The ubiquitin-like domain of rice phosphatidylinositol 4-kinase gamma 4 poses a mixed chemical problem. Along a strand and the neighbouring helix, greasy methionine, leucine and phenylalanine side chains lie among glutamines and basic residues, so a binder has to cover the nonpolar surface while leaving the polar groups with partners or access to water.

The target sequence was: IVIFLAMPGVAPMPMRVLHSDSVASVKLRIQQFKGFVTTKQRLVFSGHELSLNNSHVRDYGLTDGNVLHLVVR

The starting binder was an antibody Fv with these heavy and light variable domains: VH: EVQLVQSGAEVKKPGESLKISCKGSGYSLRYASIGWVRQMPGKGLEWMGIIDFSDSDTRYSPSFQGQVTISADKSITTAYLQWSSLKASDTAMYYCARMDMLDPGMYWGQGTLVTVSS VL: DIVMTQTPLSSPVTLGQPASISCRSSQSLQGENAPPLLSWLQQRPGQPPRLLIYDASNRASGVPDRFSGSGAGTDFTLKISRVEAEDVGVYYCMQSTFNPTTFGGGTKVEIK

Residues are numbered sequentially along each chain, without an antibody numbering scheme. Every structure and every effect on binding came from a prediction model, and none was measured. Each step made one substitution in the best design so far, called the reference.

## Step 1: heavy D100T

Heavy D100, in CDR-H3, only grazed target F33. Replacing it with threonine was predicted to be helpful, and this variant became the reference.

The threonine made no more contact with target F33 than the aspartate had, and heavy Y31 lost its packing against target M13, so the contacts did not explain the gain. One possibility is that a neutral side chain was easier to accommodate than a charge beside an aromatic ring.

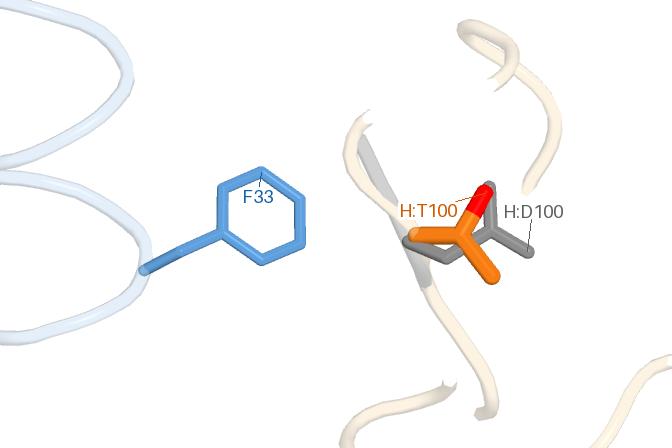
Heavy D100T beside target F33, with the old side chain in gray, the new one in orange and the target in blue. Dashes in these pictures mark polar contacts in a single prediction; the description keeps to bonds found in a majority of the models.

## Step 2: light G31H

Light G31, in CDR-L1, had no lasting contact with the target. With histidine there, the modelled interaction got stronger, and the substitution was carried forward.

The new side chain lay against target L28 and T38 and formed a hydrogen bond to T38. Nearby, light E32 gained packing against target A24 and N53, while light N33 traded its backbone hydrogen bond to target S22 for one from its side chain. Histidine probably filled unused space with a ring that could both pack and hydrogen bond, although the changes along the loop may also have contributed.

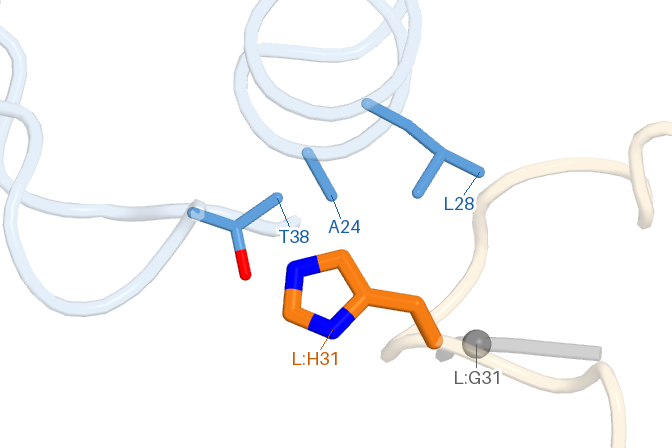
Light G31H with target A24, L28 and T38.

## Step 3: light A34M

Further along CDR-L1, light A34 rested against target A24 and S25 on the helix. Methionine was predicted to be very harmful, so alanine stayed.

The longer side chain touched target S25 and L28, but light H31 lost both its packing and its hydrogen bond with target T38, and light E32 lost its packing against target N53. The likely reason is that the space suited a methyl group, and fitting methionine into it displaced the surrounding loop.

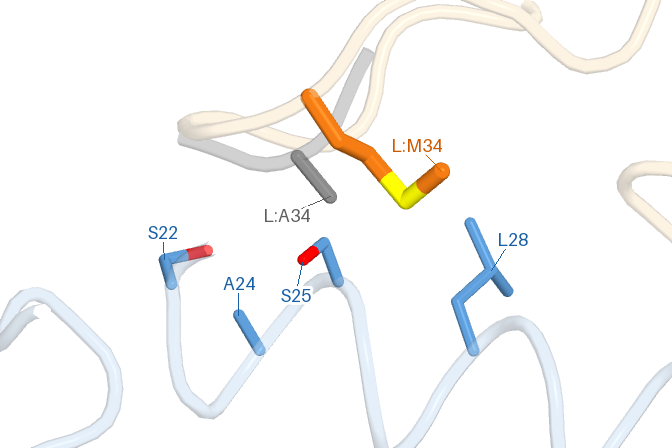
Light A34M with target S22, A24, S25 and L28.

## Step 4: light F98S

Light F98, in CDR-L3, made only glancing contact with target Q31. Exchanging it for serine left the modelled interaction about as strong as before, and the reference was unchanged.

Serine brushed the same glutamine. The large aromatic ring apparently contributed little to the interface.

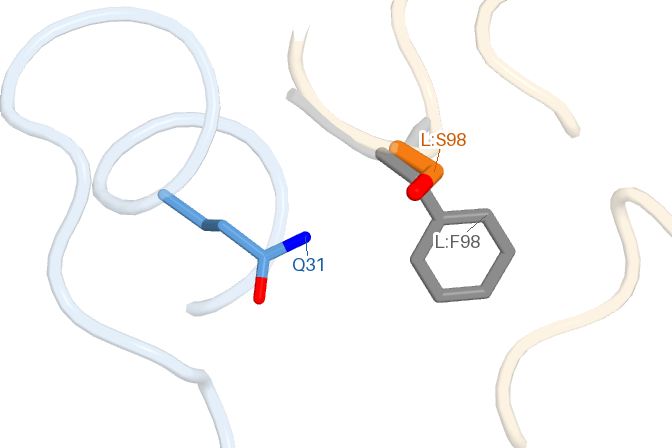
Light F98S next to target Q31.

## Step 5: light H31L

Light H31 packed against target L28 and T38 and hydrogen bonded to the latter. When leucine took its place, the modelled interaction got weaker, and histidine was retained.

Leucine only skimmed target L28 and no longer engaged T38. Light N33 also lost a backbone hydrogen bond to target N54, and light T97 lost its packing against target L28. Taken with the glycine result, this suggested that nonpolar bulk was not enough, and that histidine's flat shape, its polar nitrogens or both mattered.

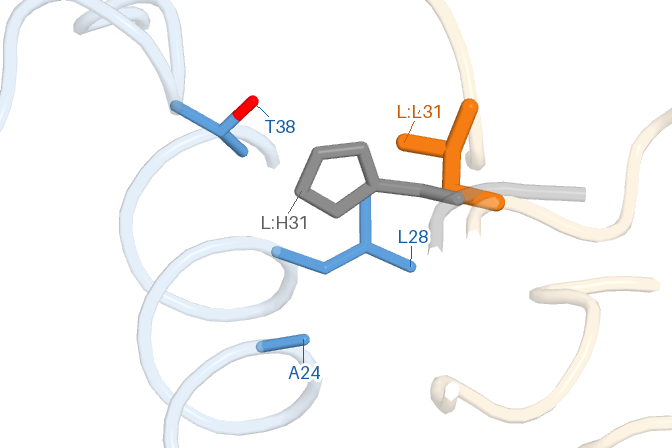
Light H31L with target A24, L28 and T38.

## Step 6: heavy Y31W

In CDR-H1, heavy Y31 lay against target P14. Tryptophan was predicted to be harmless but offered no clear advantage, so the reference kept tyrosine.

The larger ring packed against the same proline. Aromatic faces often pair well with proline rings, and tyrosine probably already covered the available surface.

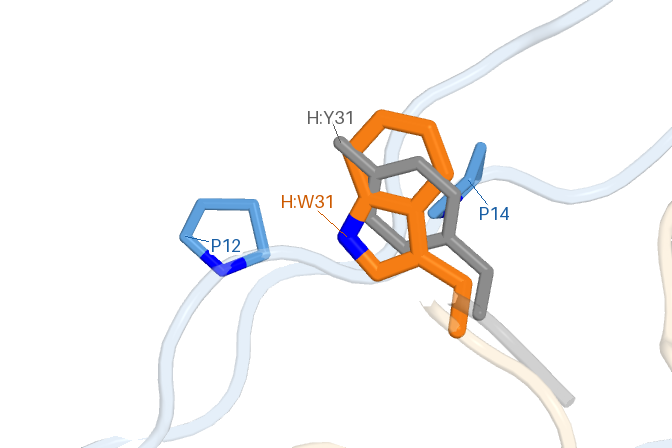
Heavy Y31W with target P12 and P14.

## Step 7: heavy S54T

Heavy S54, in CDR-H2, was just within reach of target M13. Threonine made no appreciable difference to the modelled interaction and was not adopted.

The residue now packed against target M13, presumably through its added methyl group. That contact may have been too small to matter.

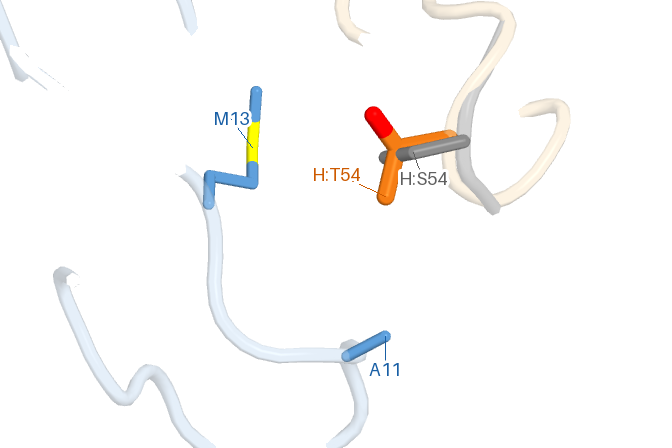
Heavy S54T with target A11 and M13.

## Step 8: heavy D57S

Heavy D57 formed a salt bridge with target K34, as did its CDR-H2 neighbours D52 and D55. The change to serine was predicted to be harmless, with no gain to justify replacing the reference.

Serine gave up the salt bridge and scarcely reached the lysine. Heavy S54 gained packing against target M13, while heavy D55 lost its contact with target V10. The other aspartates probably supplied enough negative charge to make this one dispensable.

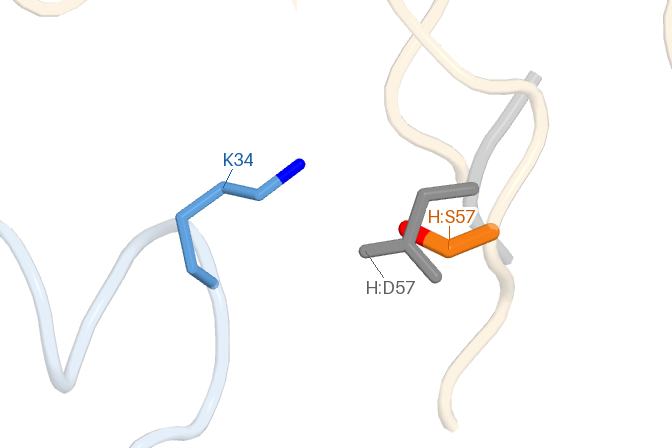
Heavy D57S beside target K34.

## Step 9: heavy M99P

Heavy M99, at the start of CDR-H3, packed against target F33. Proline made the modelled interaction much weaker and was discarded.

The proline hardly touched the target's ring. New hydrogen bonds appeared from heavy R59 to the backbone of target K34 and from light S96 to target Q32, but they did not compensate. Lost hydrophobic packing was one likely cost. Proline also restricts the backbone and lacks an amide hydrogen, so it may have strained the loop as well, and this substitution could not separate the two effects.

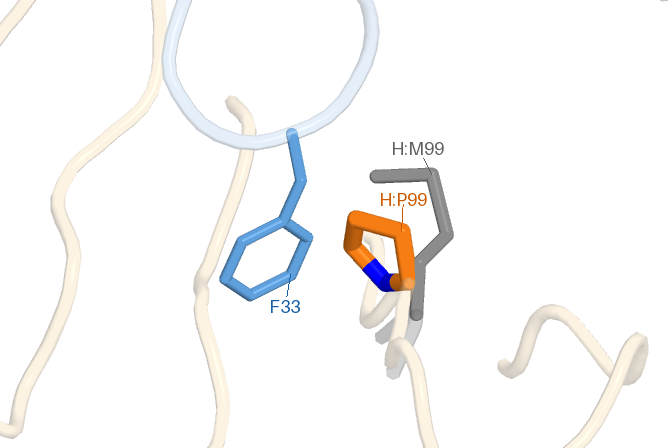
Heavy M99P beside target F33.

## Step 10: heavy S33F

Heavy S33, in CDR-H1, sat against the target's own residue 33, the phenylalanine on the helix. Changing the serine to phenylalanine was predicted to be helpful, and the variant became the new reference.

Heavy F33 kept the contact with target F33 and extended it to target M13 and K34. The ring probably bridged the nonpolar surfaces of strand and helix, including the hydrocarbon part of the lysine, which serine was too small to cover.

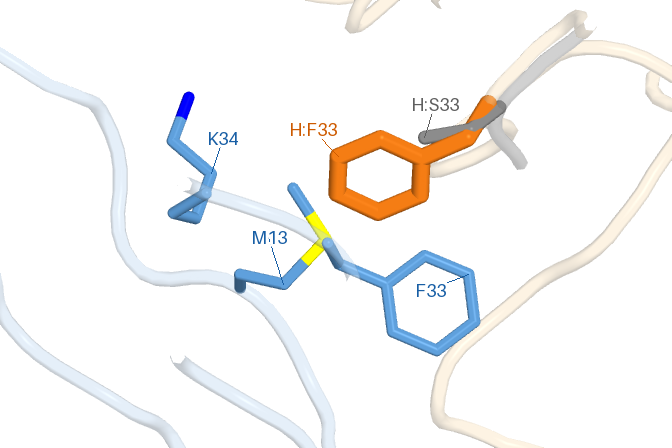
Heavy S33F with target M13, F33 and K34.

## Step 11: heavy D103T

Heavy D103 lay in CDR-H3 without any persistent target contact. The modelled interaction was essentially unchanged by threonine, and aspartate remained.

Threonine did not engage the target either. The same exchange had been favourable at heavy position 100, which suggested that the earlier benefit depended on local surroundings more than on the loop's overall charge.

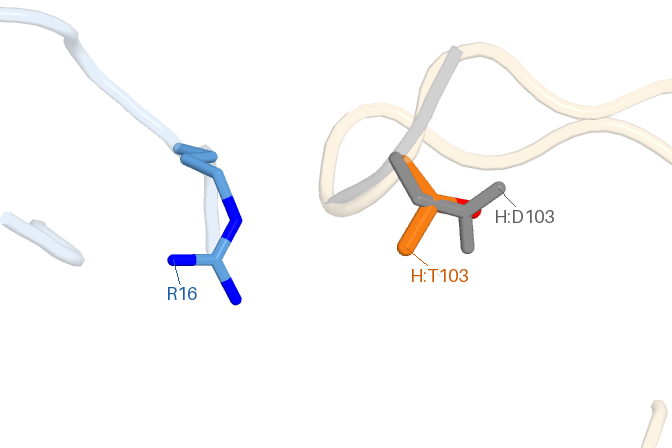
Heavy D103T with target R16.

## Step 12: heavy D57A

Heavy D57 still formed its salt bridge with target K34 in the updated reference. Alanine was predicted to be neither helpful nor harmful, and it was not carried forward.

The alanine had no stable contact with the target. As with serine, losing this carboxylate seemed to cost little, consistent with heavy D52 and D55 being sufficient partners for the lysine.

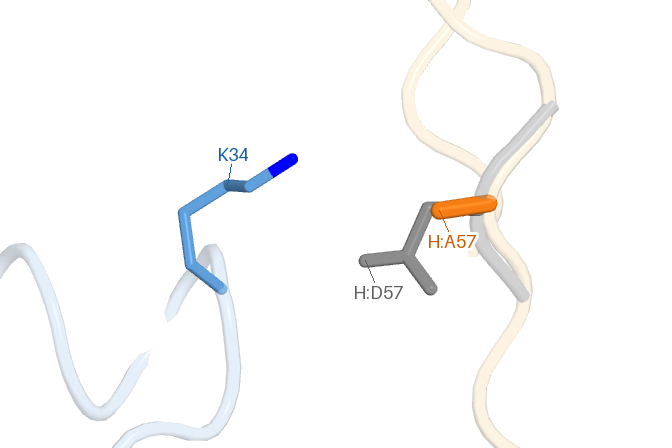
Heavy D57A with target K34.

## Step 13: heavy F33R

Heavy F33 was nestled against target M13, F33 and K34. With arginine in its place the modelled interaction got weaker, so the reference kept phenylalanine.

Arginine packed against target F33 and hydrogen bonded to its backbone, but lost the contacts with M13 and K34. Heavy R59 also lost its hydrogen bonds to the backbone of target Q32 and F33 and its packing against G35. It gained a bond to the backbone of target K34, and light H31 picked up target A24. A positive charge was probably a poor match for a nonpolar patch so close to target K34 and heavy R59.

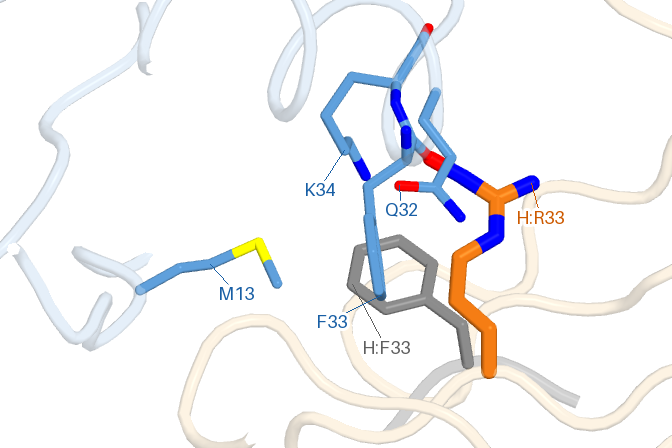
Heavy F33R with target M13, Q32, F33 and K34.

## Step 14: light F98L

Light F98 still only brushed target Q31. Leucine was predicted to be harmless, and the reference stayed as it was.

Leucine made no consistent target contact. With aromatic, aliphatic and small polar residues all faring alike, this side chain appeared to lie outside the working interface.

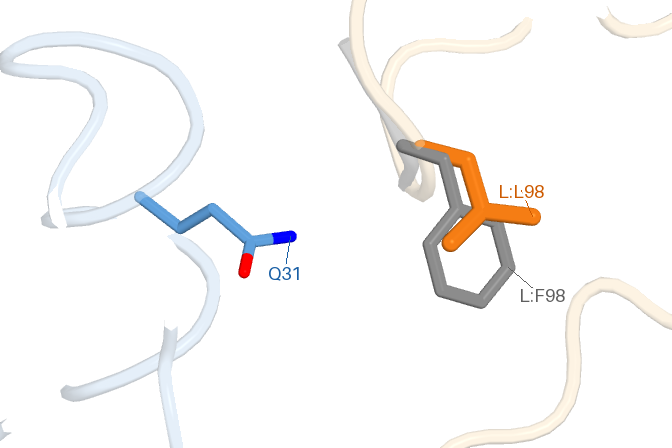
Light F98L with target Q31.

## Step 15: light E32N

Light E32, in CDR-L1, packed against target A24 and N53 and hydrogen bonded to N53. Asparagine left the predicted binding about the same and was not kept.

The shorter side chain retained only the contact with target A24. The lost hydrogen bond may have been worth little because water could satisfy the same polar groups.

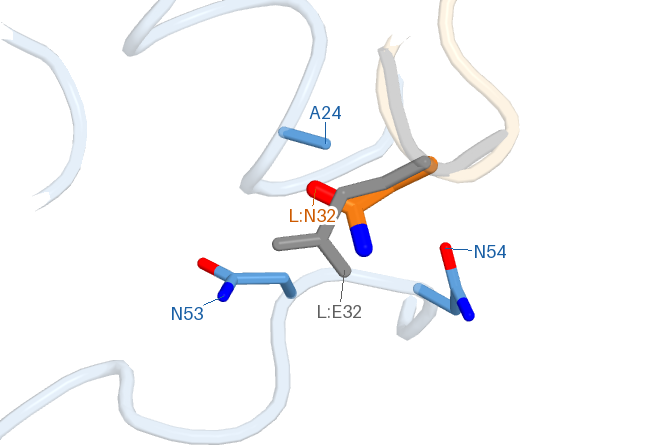
Light E32N with target A24, N53 and N54.

## Step 16: light T97I

In CDR-L3, light T97 touched target L28 and used its backbone to hydrogen bond to target Q31. The modelled interaction got neither stronger nor weaker with isoleucine, so threonine stayed.

Both contacts survived, although light N99 lost its hydrogen bond to the backbone of target Q31. Isoleucine is branched at the same carbon as threonine, which probably let it pack similarly and preserve its own backbone bond.

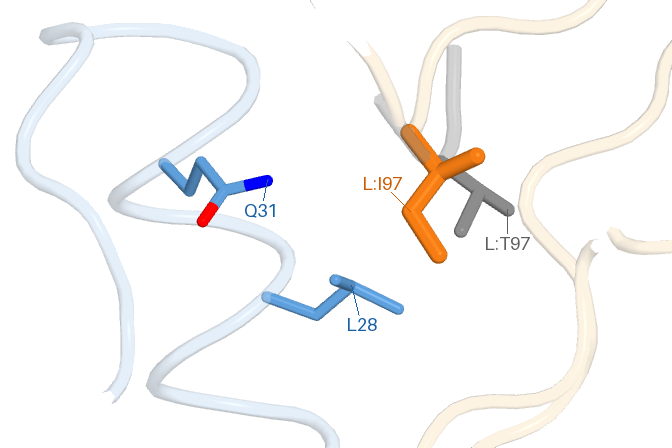
Light T97I with target L28 and Q31.

## Step 17: light N99Q

Light N99, also in CDR-L3, hydrogen bonded to the backbone of target Q31. Lengthening it to glutamine was predicted to be harmless but no improvement, and the reference was retained.

Glutamine lost that bond and only grazed target Q31, while heavy R59 gained a hydrogen bond to the backbone of target K34. The changes may have offset each other, though step 16 also suggested that the asparagine's bond was dispensable.

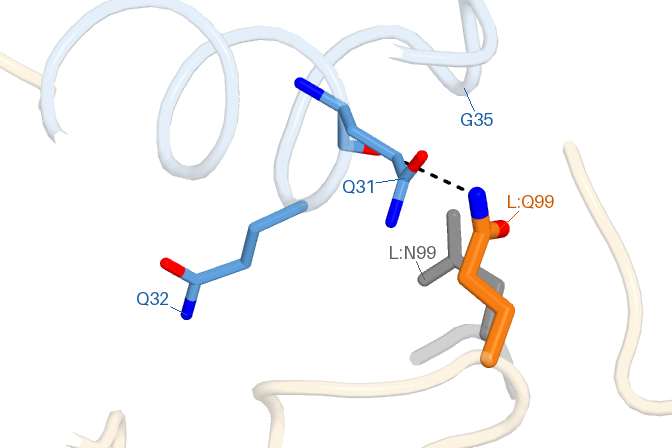
Light N99Q with target Q31, Q32 and G35.

## The best design and what the target favoured

The best design was the reference from step 10, carrying heavy D100T, light G31H and heavy S33F. Its modelled interaction was far stronger than that of the starting design, and its interface was predicted with confidence.

Its sequences were: VH: EVQLVQSGAEVKKPGESLKISCKGSGYSLRYAFIGWVRQMPGKGLEWMGIIDFSDSDTRYSPSFQGQVTISADKSITTAYLQWSSLKASDTAMYYCARMTMLDPGMYWGQGTLVTVSS VL: DIVMTQTPLSSPVTLGQPASISCRSSQSLQHENAPPLLSWLQQRPGQPPRLLIYDASNRASGVPDRFSGSGAGTDFTLKISRVEAEDVGVYYCMQSTFNPTTFGGGTKVEIK

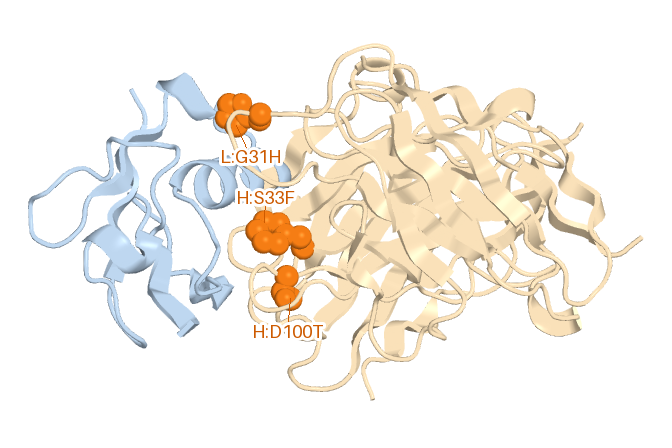
The whole final complex, with the target in pale blue, the binder in pale orange and the side chains that differ from the start as orange spheres.

On the heavy chain, the predictions favoured nonpolar cover around target M13 and F33: an aromatic ring at heavy 33 over serine or arginine, methionine at heavy 99 over proline, and threonine at heavy 100 over aspartate. Heavy M101 and L102 packed along the target strand and made backbone hydrogen bonds to target R16, while heavy R59 held the backbone at the end of the helix, although none of these was varied. Target K34 was met by heavy D52, D55 and D57, of which D57 could be spared while the others remained.

On the light chain, the predictions favoured histidine at position 31, able to pack against target L28 and hydrogen bond to target T38, and a small residue at light 34, close against the helix. Heavy 31, 54 and 103 and light 32, 97, 98 and 99 tolerated the substitutions tried without a clear gain. The choices the predictions argued against were a long side chain at light 34 and proline at heavy 99 above all, followed by leucine at light 31 and a positive charge at heavy 33.